# Editing a minibinder against a YbgC/YbaW acyl-CoA thioester hydrolase

The target was a YbgC/YbaW family acyl-CoA thioester hydrolase from Eubacteriales.

Target sequence: MELKAYLHKVQYYETDQMGIVHHSNYIRWFEEARVDYMEQIGADYSIMEQEGYISPVVSINCNYKTVTKFGEYVYIITKLEHFSNAKFSIVYTIVDAATEQVKAIGESKHCFINKDGKIISLKKENKKYFELFSDSIGKETKILLDE

Starting binder: QNWSISLFIEYDEDDTLRDFLDKFVKEGEKFLEEREDDPNYPKMEQVVKVIVEMVKDLVEIYEENQ

Co-folded model of the target and the binder:
């Protein structure tokens, strides 16, 4: 089953008075794309949180290439780069939806913790989620052109 | 122009959620202090602030529920 790249329409409130997206919003777009990715692989973030599995960001980087403006759409191409027991990493590429010009490239790293803030191993605590993440290693979302 | 941000924190088994937040704040401060003369400093400061706020919001939710 193909994973779909996340499409984001630039909102007015994300931009300055010149219509340029505040660069902090790219970090928010990473989060949106990550949550969407997890939903697509069957590991919905909100359901996992209800079950006591929280995955905070522990590392983040972003390389800014070009600015984004109000009225533009972007795709966030997302891949589960690495997963082991209690940790995973996601890589992101933000592209212009019309031209596919790269806007930014980034990576985030996460660990699983319980509601008490203690690191947990999915392999030991929840075999279902362990298998969902394991089976998704290296799977990258695609821009789907059938629309 | 090309520029970047990078923050890295280790979440240790002995860390509380407050310890974790404090590490992010200190790492953000260190990142910015090393780059005070960078032409992109205002953008970097804005990005670091949002990252720290996102972590702070998480910590406050779960700290209140303890």
């Amino acid at each position: 089953m193909e994973l779909k790249a996340y499409l984001h329409k630039v909102q007015y409130y994300e931009t300055d008075q010149m219509g340029i997206v505040h660069h902090s919003n790219y970090i928010r777009w990473f989060e949106e794309a990550r949550v969407d990715y997890m939903e697509q692989i069957g590991a919905d973030y909100s359901i996992m949180e209800q079950e006591g599995y929280i995955s905070p960001v522990v590392s983040i980087n972003c390389n800014y290439k070009t600015v984004t403006k109000f009225g533009e759409y972007v795709y966030i191409i997302t891949k589960l780069e690495h997963f082991s027991n209690a940790k995973f990493s996601i890589v992101y590429t933000i592209v212009d939806a019309a031209t596919e010009q790269v806007k930014a490239i980034g990576e985030s790293k996460h660990c699983f913790i319980n509601k008490d803030g203690k690191i947990i191993s999915l392999k030991k605590e929840n075999k279902k989620y362990f298998e969902l993440f394991s089976d998704s290693i290296g799977k990258e979302t695609k821009i789907l052109l059938d629309e | 122009q090309n520029w970047s941000i990078s923050l890295f924190i280790e979440y240790d088994e002995d860390d509380t959620l407050r310890d974790f937040l404090d590490k992010f704040v200190k790492e953000g401060e260190k990142f910015l202090e090393e780059r005070e003369d960078d032409p992109n400093y205002p953008k970097m400061e804005q990005v670091v602030k949002v990252i720290v706020e996102m972590v702070k919001d998480l910590v406050e939710i779960y700290e209140e529920n303890q």

Every structure and binding effect described here was predicted by computer rather than measured.

## The binder's strand and its surroundings

The first step put tyrosine in place of Leu7 in the binder's strand, and the calculation disfavored it. Tyrosine kept the backbone pairing with target Ile60 but lost leucine's backbone hydrogen bond to target Ser59, perhaps because the larger ring shifted the strand. A new contact between binder Ser6 and target Asn61 apparently did not compensate.

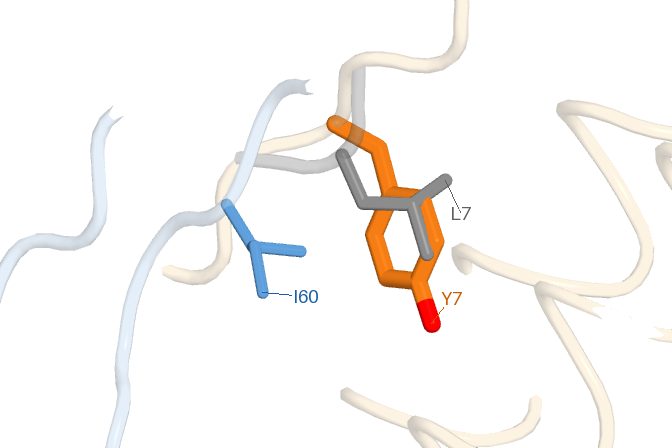
Tyrosine in place of Leu7 beside target Ile60, with the old side chain gray, the new one orange and target residues blue. These views use one predicted model apiece and draw its polar contacts as dashes; the text counts only contacts that most of the models share.

Valine in place of Gln1, at the binder's N-terminus, was strongly disfavored, leaving no reliable model of the complex. The glutamine had only grazed target Tyr64, so its contacts did not explain the loss.

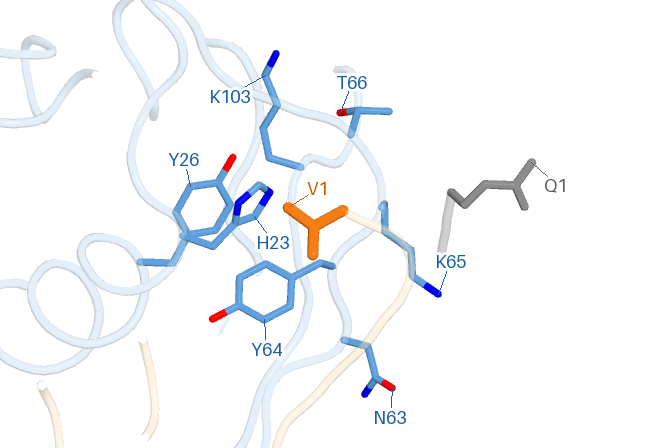
Valine in place of Gln1, overlaid on the baseline pose near target Tyr64 and Lys65.

Arginines in place of both Lys43 and Gln46, on the binder's second helix, were predicted to diminish binding. The two positions still lay against target His23 and His22, respectively, but the glutamine's hydrogen bond to His22 disappeared. That was a plausible cause, although the edits were not separated.

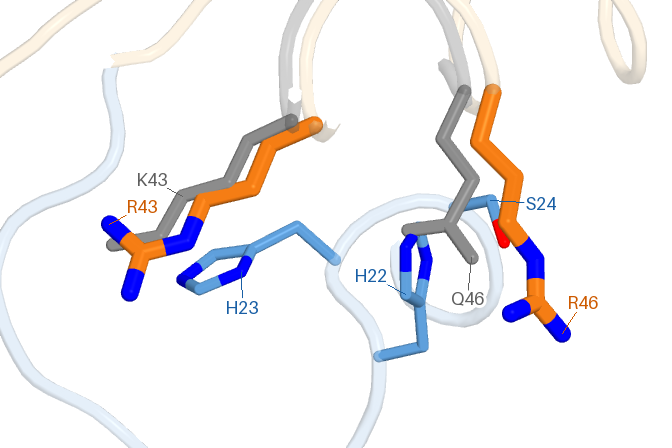
Arginines in place of Lys43 and Gln46, with target His22, His23 and Ser24.

The calculation heavily disfavored leucine in place of Ile5 and could not place the binder with confidence. Isoleucine had rested against target Asn61 and Cys62 while pairing with the Cys62 backbone. Leucine is equally large and hydrophobic, so the important feature may have been isoleucine's beta-branched shape, which suits strands.

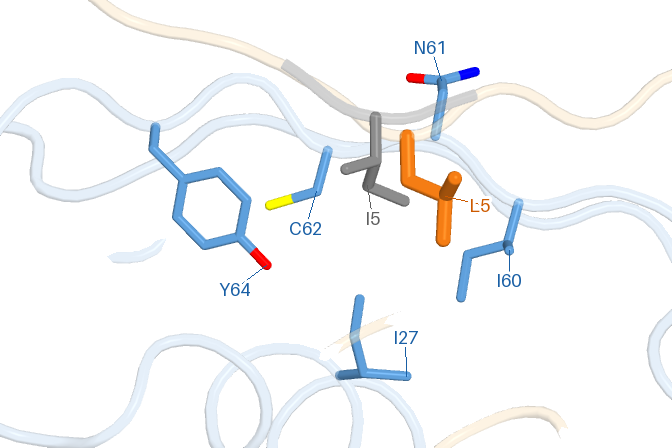
Leucine in place of Ile5, overlaid on the baseline pose near target Asn61 and Cys62.

Further along the strand, arginine in place of Phe8 was predicted to diminish binding sharply. The ring had leaned on target Ser59, and the variant had no convincing bound arrangement. A positive charge may have been a poor match for this surface, which included target Lys109.

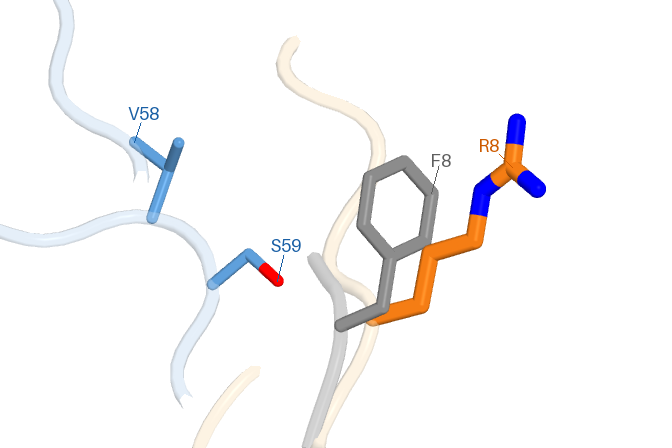
Arginine in place of Phe8, overlaid on the baseline pose near target Val58 and Ser59.

## The loops and the helical face

The next step combined glutamine in place of Glu13 with arginine in place of Lys43, and was disfavored. In the binder's loop, position 13 traded a faint contact with target Ile119 for a backbone hydrogen bond to target Lys118, while position 43 stayed against target His23. These contacts offered no clear explanation. Arg43 had now appeared in two disfavored pairs, but never alone.

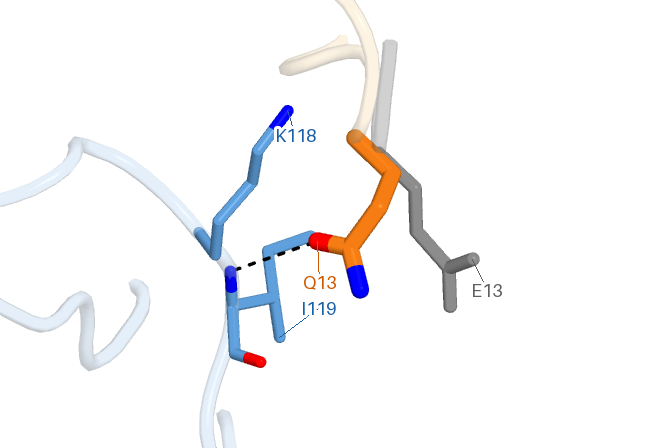
Glutamine in place of Glu13, with target Lys118 and Ile119.

A large drop in binding was predicted for phenylalanine in place of Met54, with no dependable complex. From the binder's second helix, methionine had fitted against target Ile27 and Glu31. Its flexible chain could probably follow that helical surface in a way a rigid ring could not.

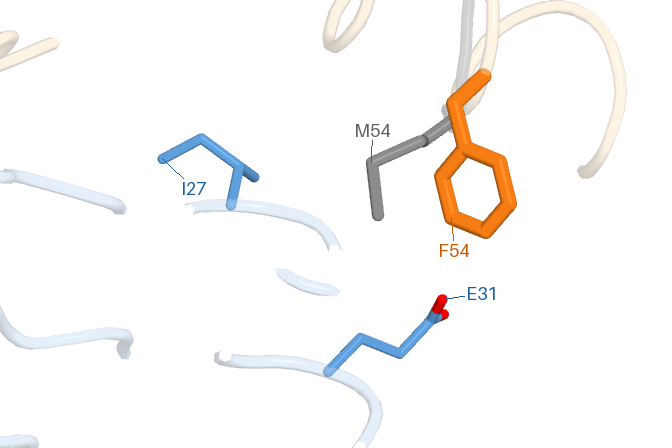
Phenylalanine in place of Met54, overlaid on the baseline pose near target Ile27 and Glu31.

## The N-terminal segment

Arginine in place of Gln1, together with glutamine in place of Glu13, was strongly disfavored and left the binder's position uncertain. The original loop residues had only brushed target Tyr64 and Ile119, respectively, so lost contacts explained little.

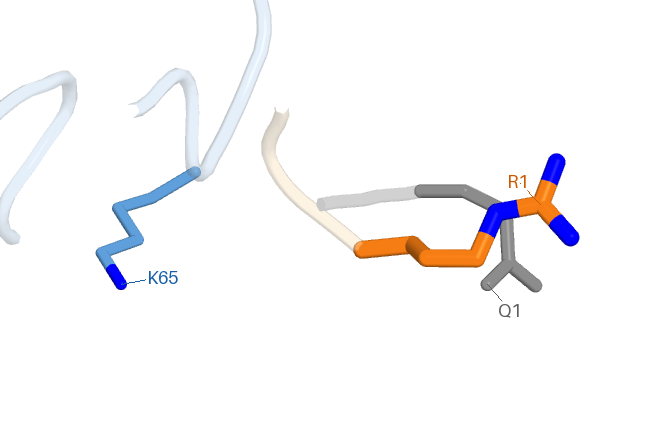
Arginine in place of Gln1, overlaid on the baseline pose near target Lys65.

Glutamine in place of Asn2 and leucine in place of Ser6 were together predicted to diminish binding greatly, and no credible complex emerged. Binder Asn2 had skimmed target Tyr64 and Lys65, and binder Ser6 had skimmed target Ile60 and Asn61. Both edits added bulk near the paired strands, but such light contacts left the cause unclear.

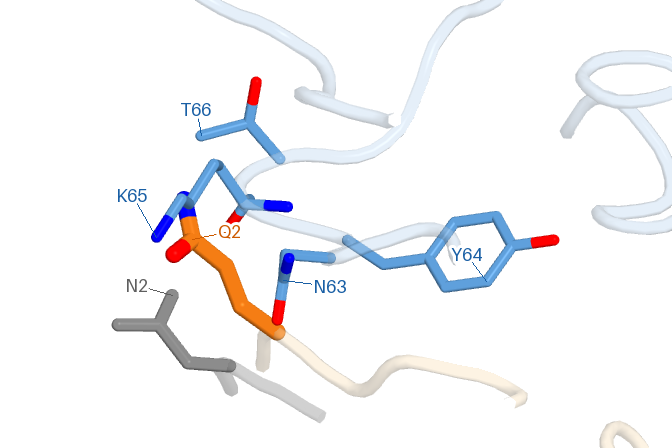
Glutamine in place of Asn2, overlaid on the baseline pose near target Tyr64 and Lys65.

Glycine in place of Ser4 was favored by the calculation and entered the baseline. Serine had sat against target Asn63, whereas glycine made only glancing contact with target Cys62, Asn63 and Tyr64. Meanwhile, binder Asn2 gained a hydrogen bond to target Lys65. Glycine's backbone freedom may have let the end of the strand settle into that interaction.

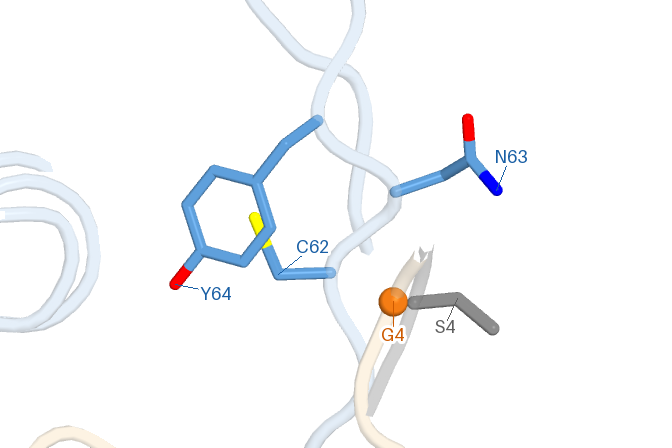
Glycine in place of Ser4, with target Cys62, Asn63 and Tyr64.

## The second helix and the strand beside it

With arginine in place of Val47, predicted binding fell steeply and the binder could not be reliably positioned. Valine had nestled against target His23, Ser24 and Ile27. A long, charged side chain probably lacked both room and access to water there.

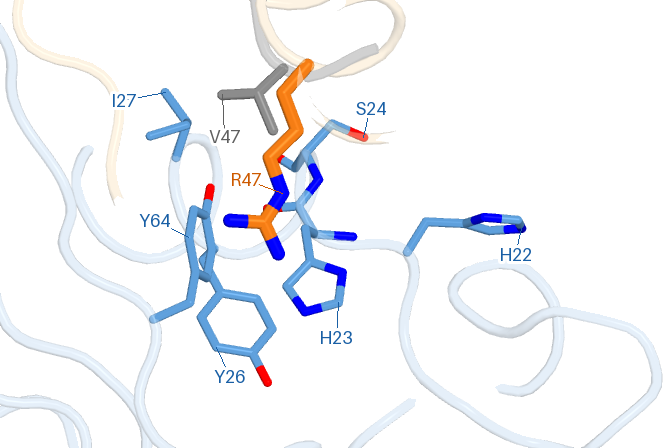
Arginine in place of Val47, overlaid on the baseline pose near target His23, Ser24 and Ile27.

Glutamine in place of Ile5 was also heavily disfavored, without a trustworthy complex. It removed both hydrophobic character and beta branching from the binder residue facing target Asn61 and Cys62. Taken with the leucine result, this suggested that the site needed isoleucine's particular shape.

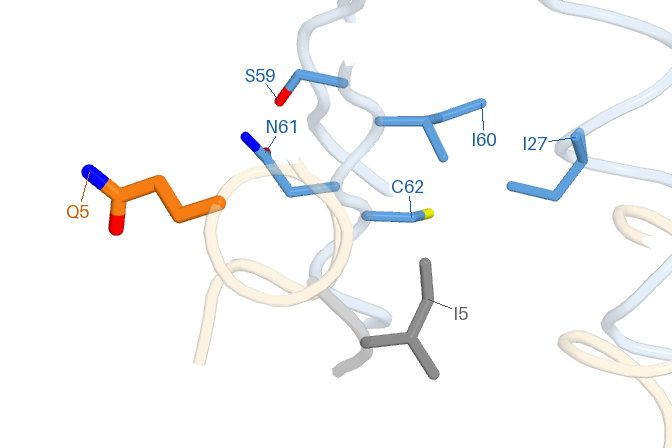
Glutamine in place of Ile5, overlaid on the baseline pose near target Ile60, Asn61 and Cys62.

Near the end of the second helix, glutamate in place of Tyr62 was predicted to diminish binding severely, leaving the docking unresolved. Tyrosine had covered target Ile54 and Lys115. Glutamate could in principle pair with a lysine, but it probably could not replace the ring's broad nonpolar surface.

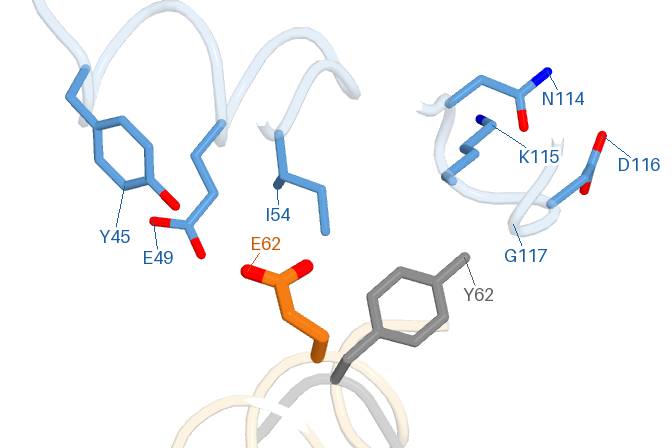
Glutamate in place of Tyr62, overlaid on the baseline pose near target Ile54, Lys115 and Asp116.

One helical turn back, phenylalanine in place of Leu58 was predicted to boost binding and was carried forward alongside Gly4. In the baseline, leucine had packed only against target Pro56, while phenylalanine reached both Pro56 and Ile54. The larger ring likely covered this hydrophobic patch more fully.

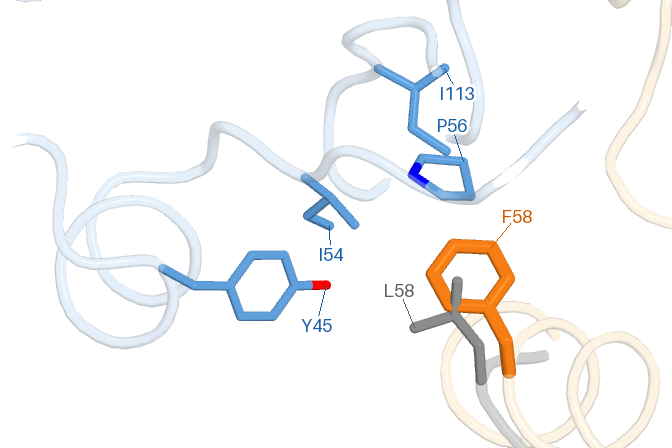
Phenylalanine in place of Leu58, with target Tyr45, Ile54, Pro56 and Ile113.

## The strand pairing and the flanking helices

The calculation strongly disfavored threonine in place of Ile5 combined with proline in place of Val55, and found no convincing complex. Threonine kept beta branching but offered less nonpolar surface to target Asn61 and Cys62. Binder Val55 had hardly met target Val57, but proline could have disrupted the second helix. Either edit might have been responsible.

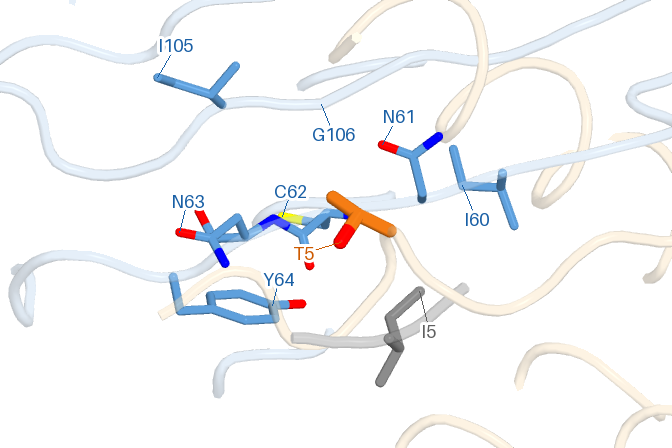
Threonine in place of Ile5, overlaid on the baseline pose near target Asn61 and Cys62.

Arginine in place of Leu7 was predicted to diminish binding markedly, again with no reliable placement. In this baseline, leucine both packed against target Ile60 and paired with its backbone. Since tyrosine had also been disfavored, the position seemed to suit a compact aliphatic side chain.

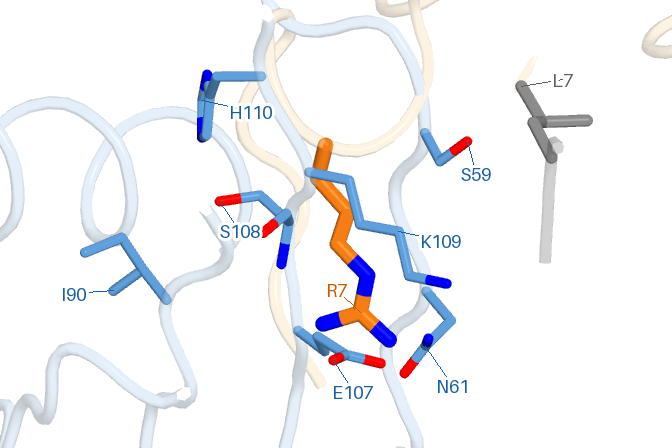
Arginine in place of Leu7, overlaid on the baseline pose near target Ser59, Asn61 and Lys109.

Leucine in place of Ile9 left predicted binding essentially unchanged and was not kept. Backbone pairing with target Val58 survived, while packing against it gave way to a backbone hydrogen bond to target Ser59. Binder Glu13 also picked up contacts with target Lys118 and Ile119, so gains and losses may have canceled.

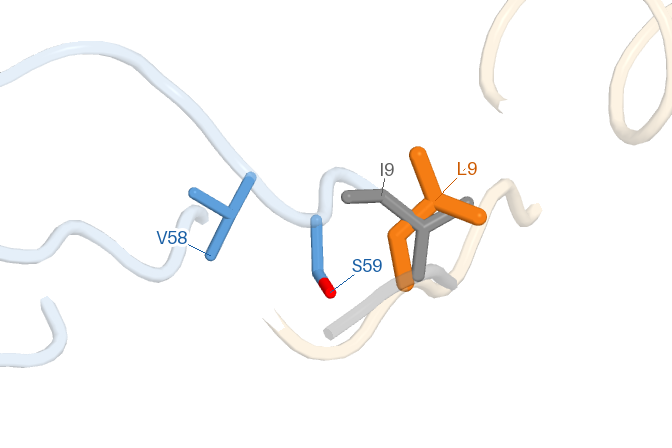
Leucine in place of Ile9, with target Val58 and Ser59.

Glutamates in place of both Phe8 and Gln46 were favored, and both joined the baseline. Phe8 had by then only grazed target Val58 and Ser59, whereas Glu8 packed against Ser59 and formed a salt bridge with target Lys109. Glu46 kept the hydrogen bond and packing with target His22 and added contact with target Ser24, while binder Val47 reached target Tyr64. A preference for negative charge at position 8 would fit the earlier arginine result, but neither glutamate was tested alone.

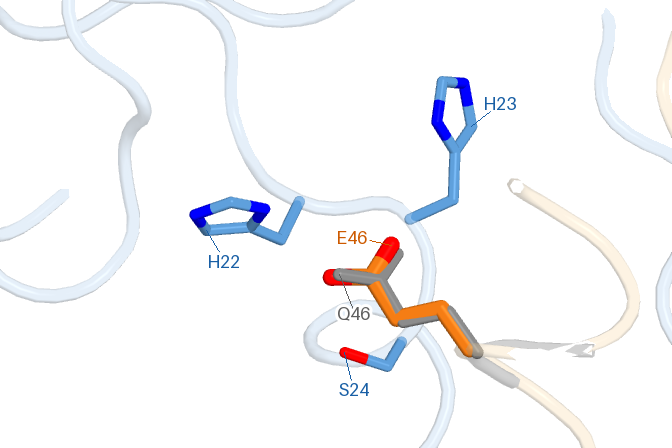
Glutamate in place of Gln46, with target His22, His23 and Ser24.

Proline in place of Leu17, in the binder's first helix, made no appreciable difference to predicted binding and was not adopted. Leucine's packing against target Pro56 and Ile113 shrank to light contact with target Ile113 and Gly117. Binder Tyr62 gained contact with Gly117, which may have offset the loss.

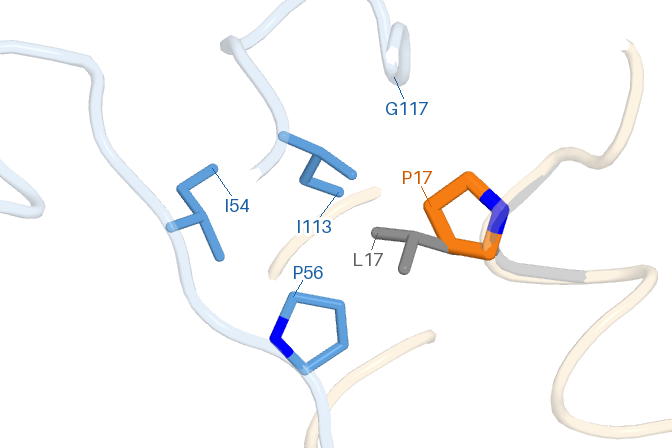
Proline in place of Leu17, with target Ile54, Pro56, Ile113 and Gly117.

## The whole interface

The best design carried Gly4, Glu8, Glu46 and Phe58. Its complex was modelled with confidence, and the calculation favored it over the starting binder by a wide margin.

Final binder: QNWGISLEIEYDEDDTLRDFLDKFVKEGEKFLEEREDDPNYPKMEEVVKVIVEMVKDFVEIYEENQ

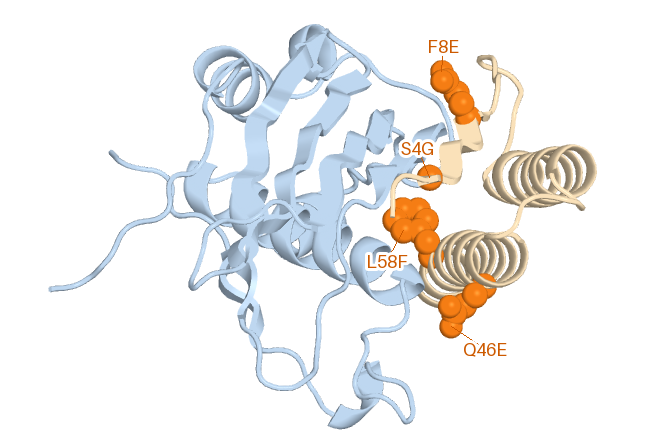
The final complex, with the target pale blue, the binder pale orange and the side chains that differ from the start as orange spheres.

The predictions favored a binder strand that paired through Trp3, Ile5, Leu7 and Ile9 with target Tyr64, Cys62, Ile60 and Val58, respectively. Along that strand, they preferred isoleucine at position 5, leucine at 7 and glycine at 4, while 9 accepted either isoleucine or leucine. Acidic residues at binder positions 8 and 46, facing target Lys109 and His22, were favored as a pair.

On the second helix, the predictions favored small, nonpolar Val47 and flexible Met54 against the target helix around Ile27, with aromatic rings at binder positions 58 and 62 over the patch formed by target Ile54, Pro56 and Lys115. Binder Tyr11, Phe20, Phe24 and Ile51 supplied further hydrophobic packing but were never varied.

The edits to avoid, according to the calculation, were arginine at binder positions 7, 8 or 47, a ring at 7 or 54, and glutamate at 62. Changes at the first two residues also called for caution, since every variant that included one was strongly disfavored despite their sparse contacts.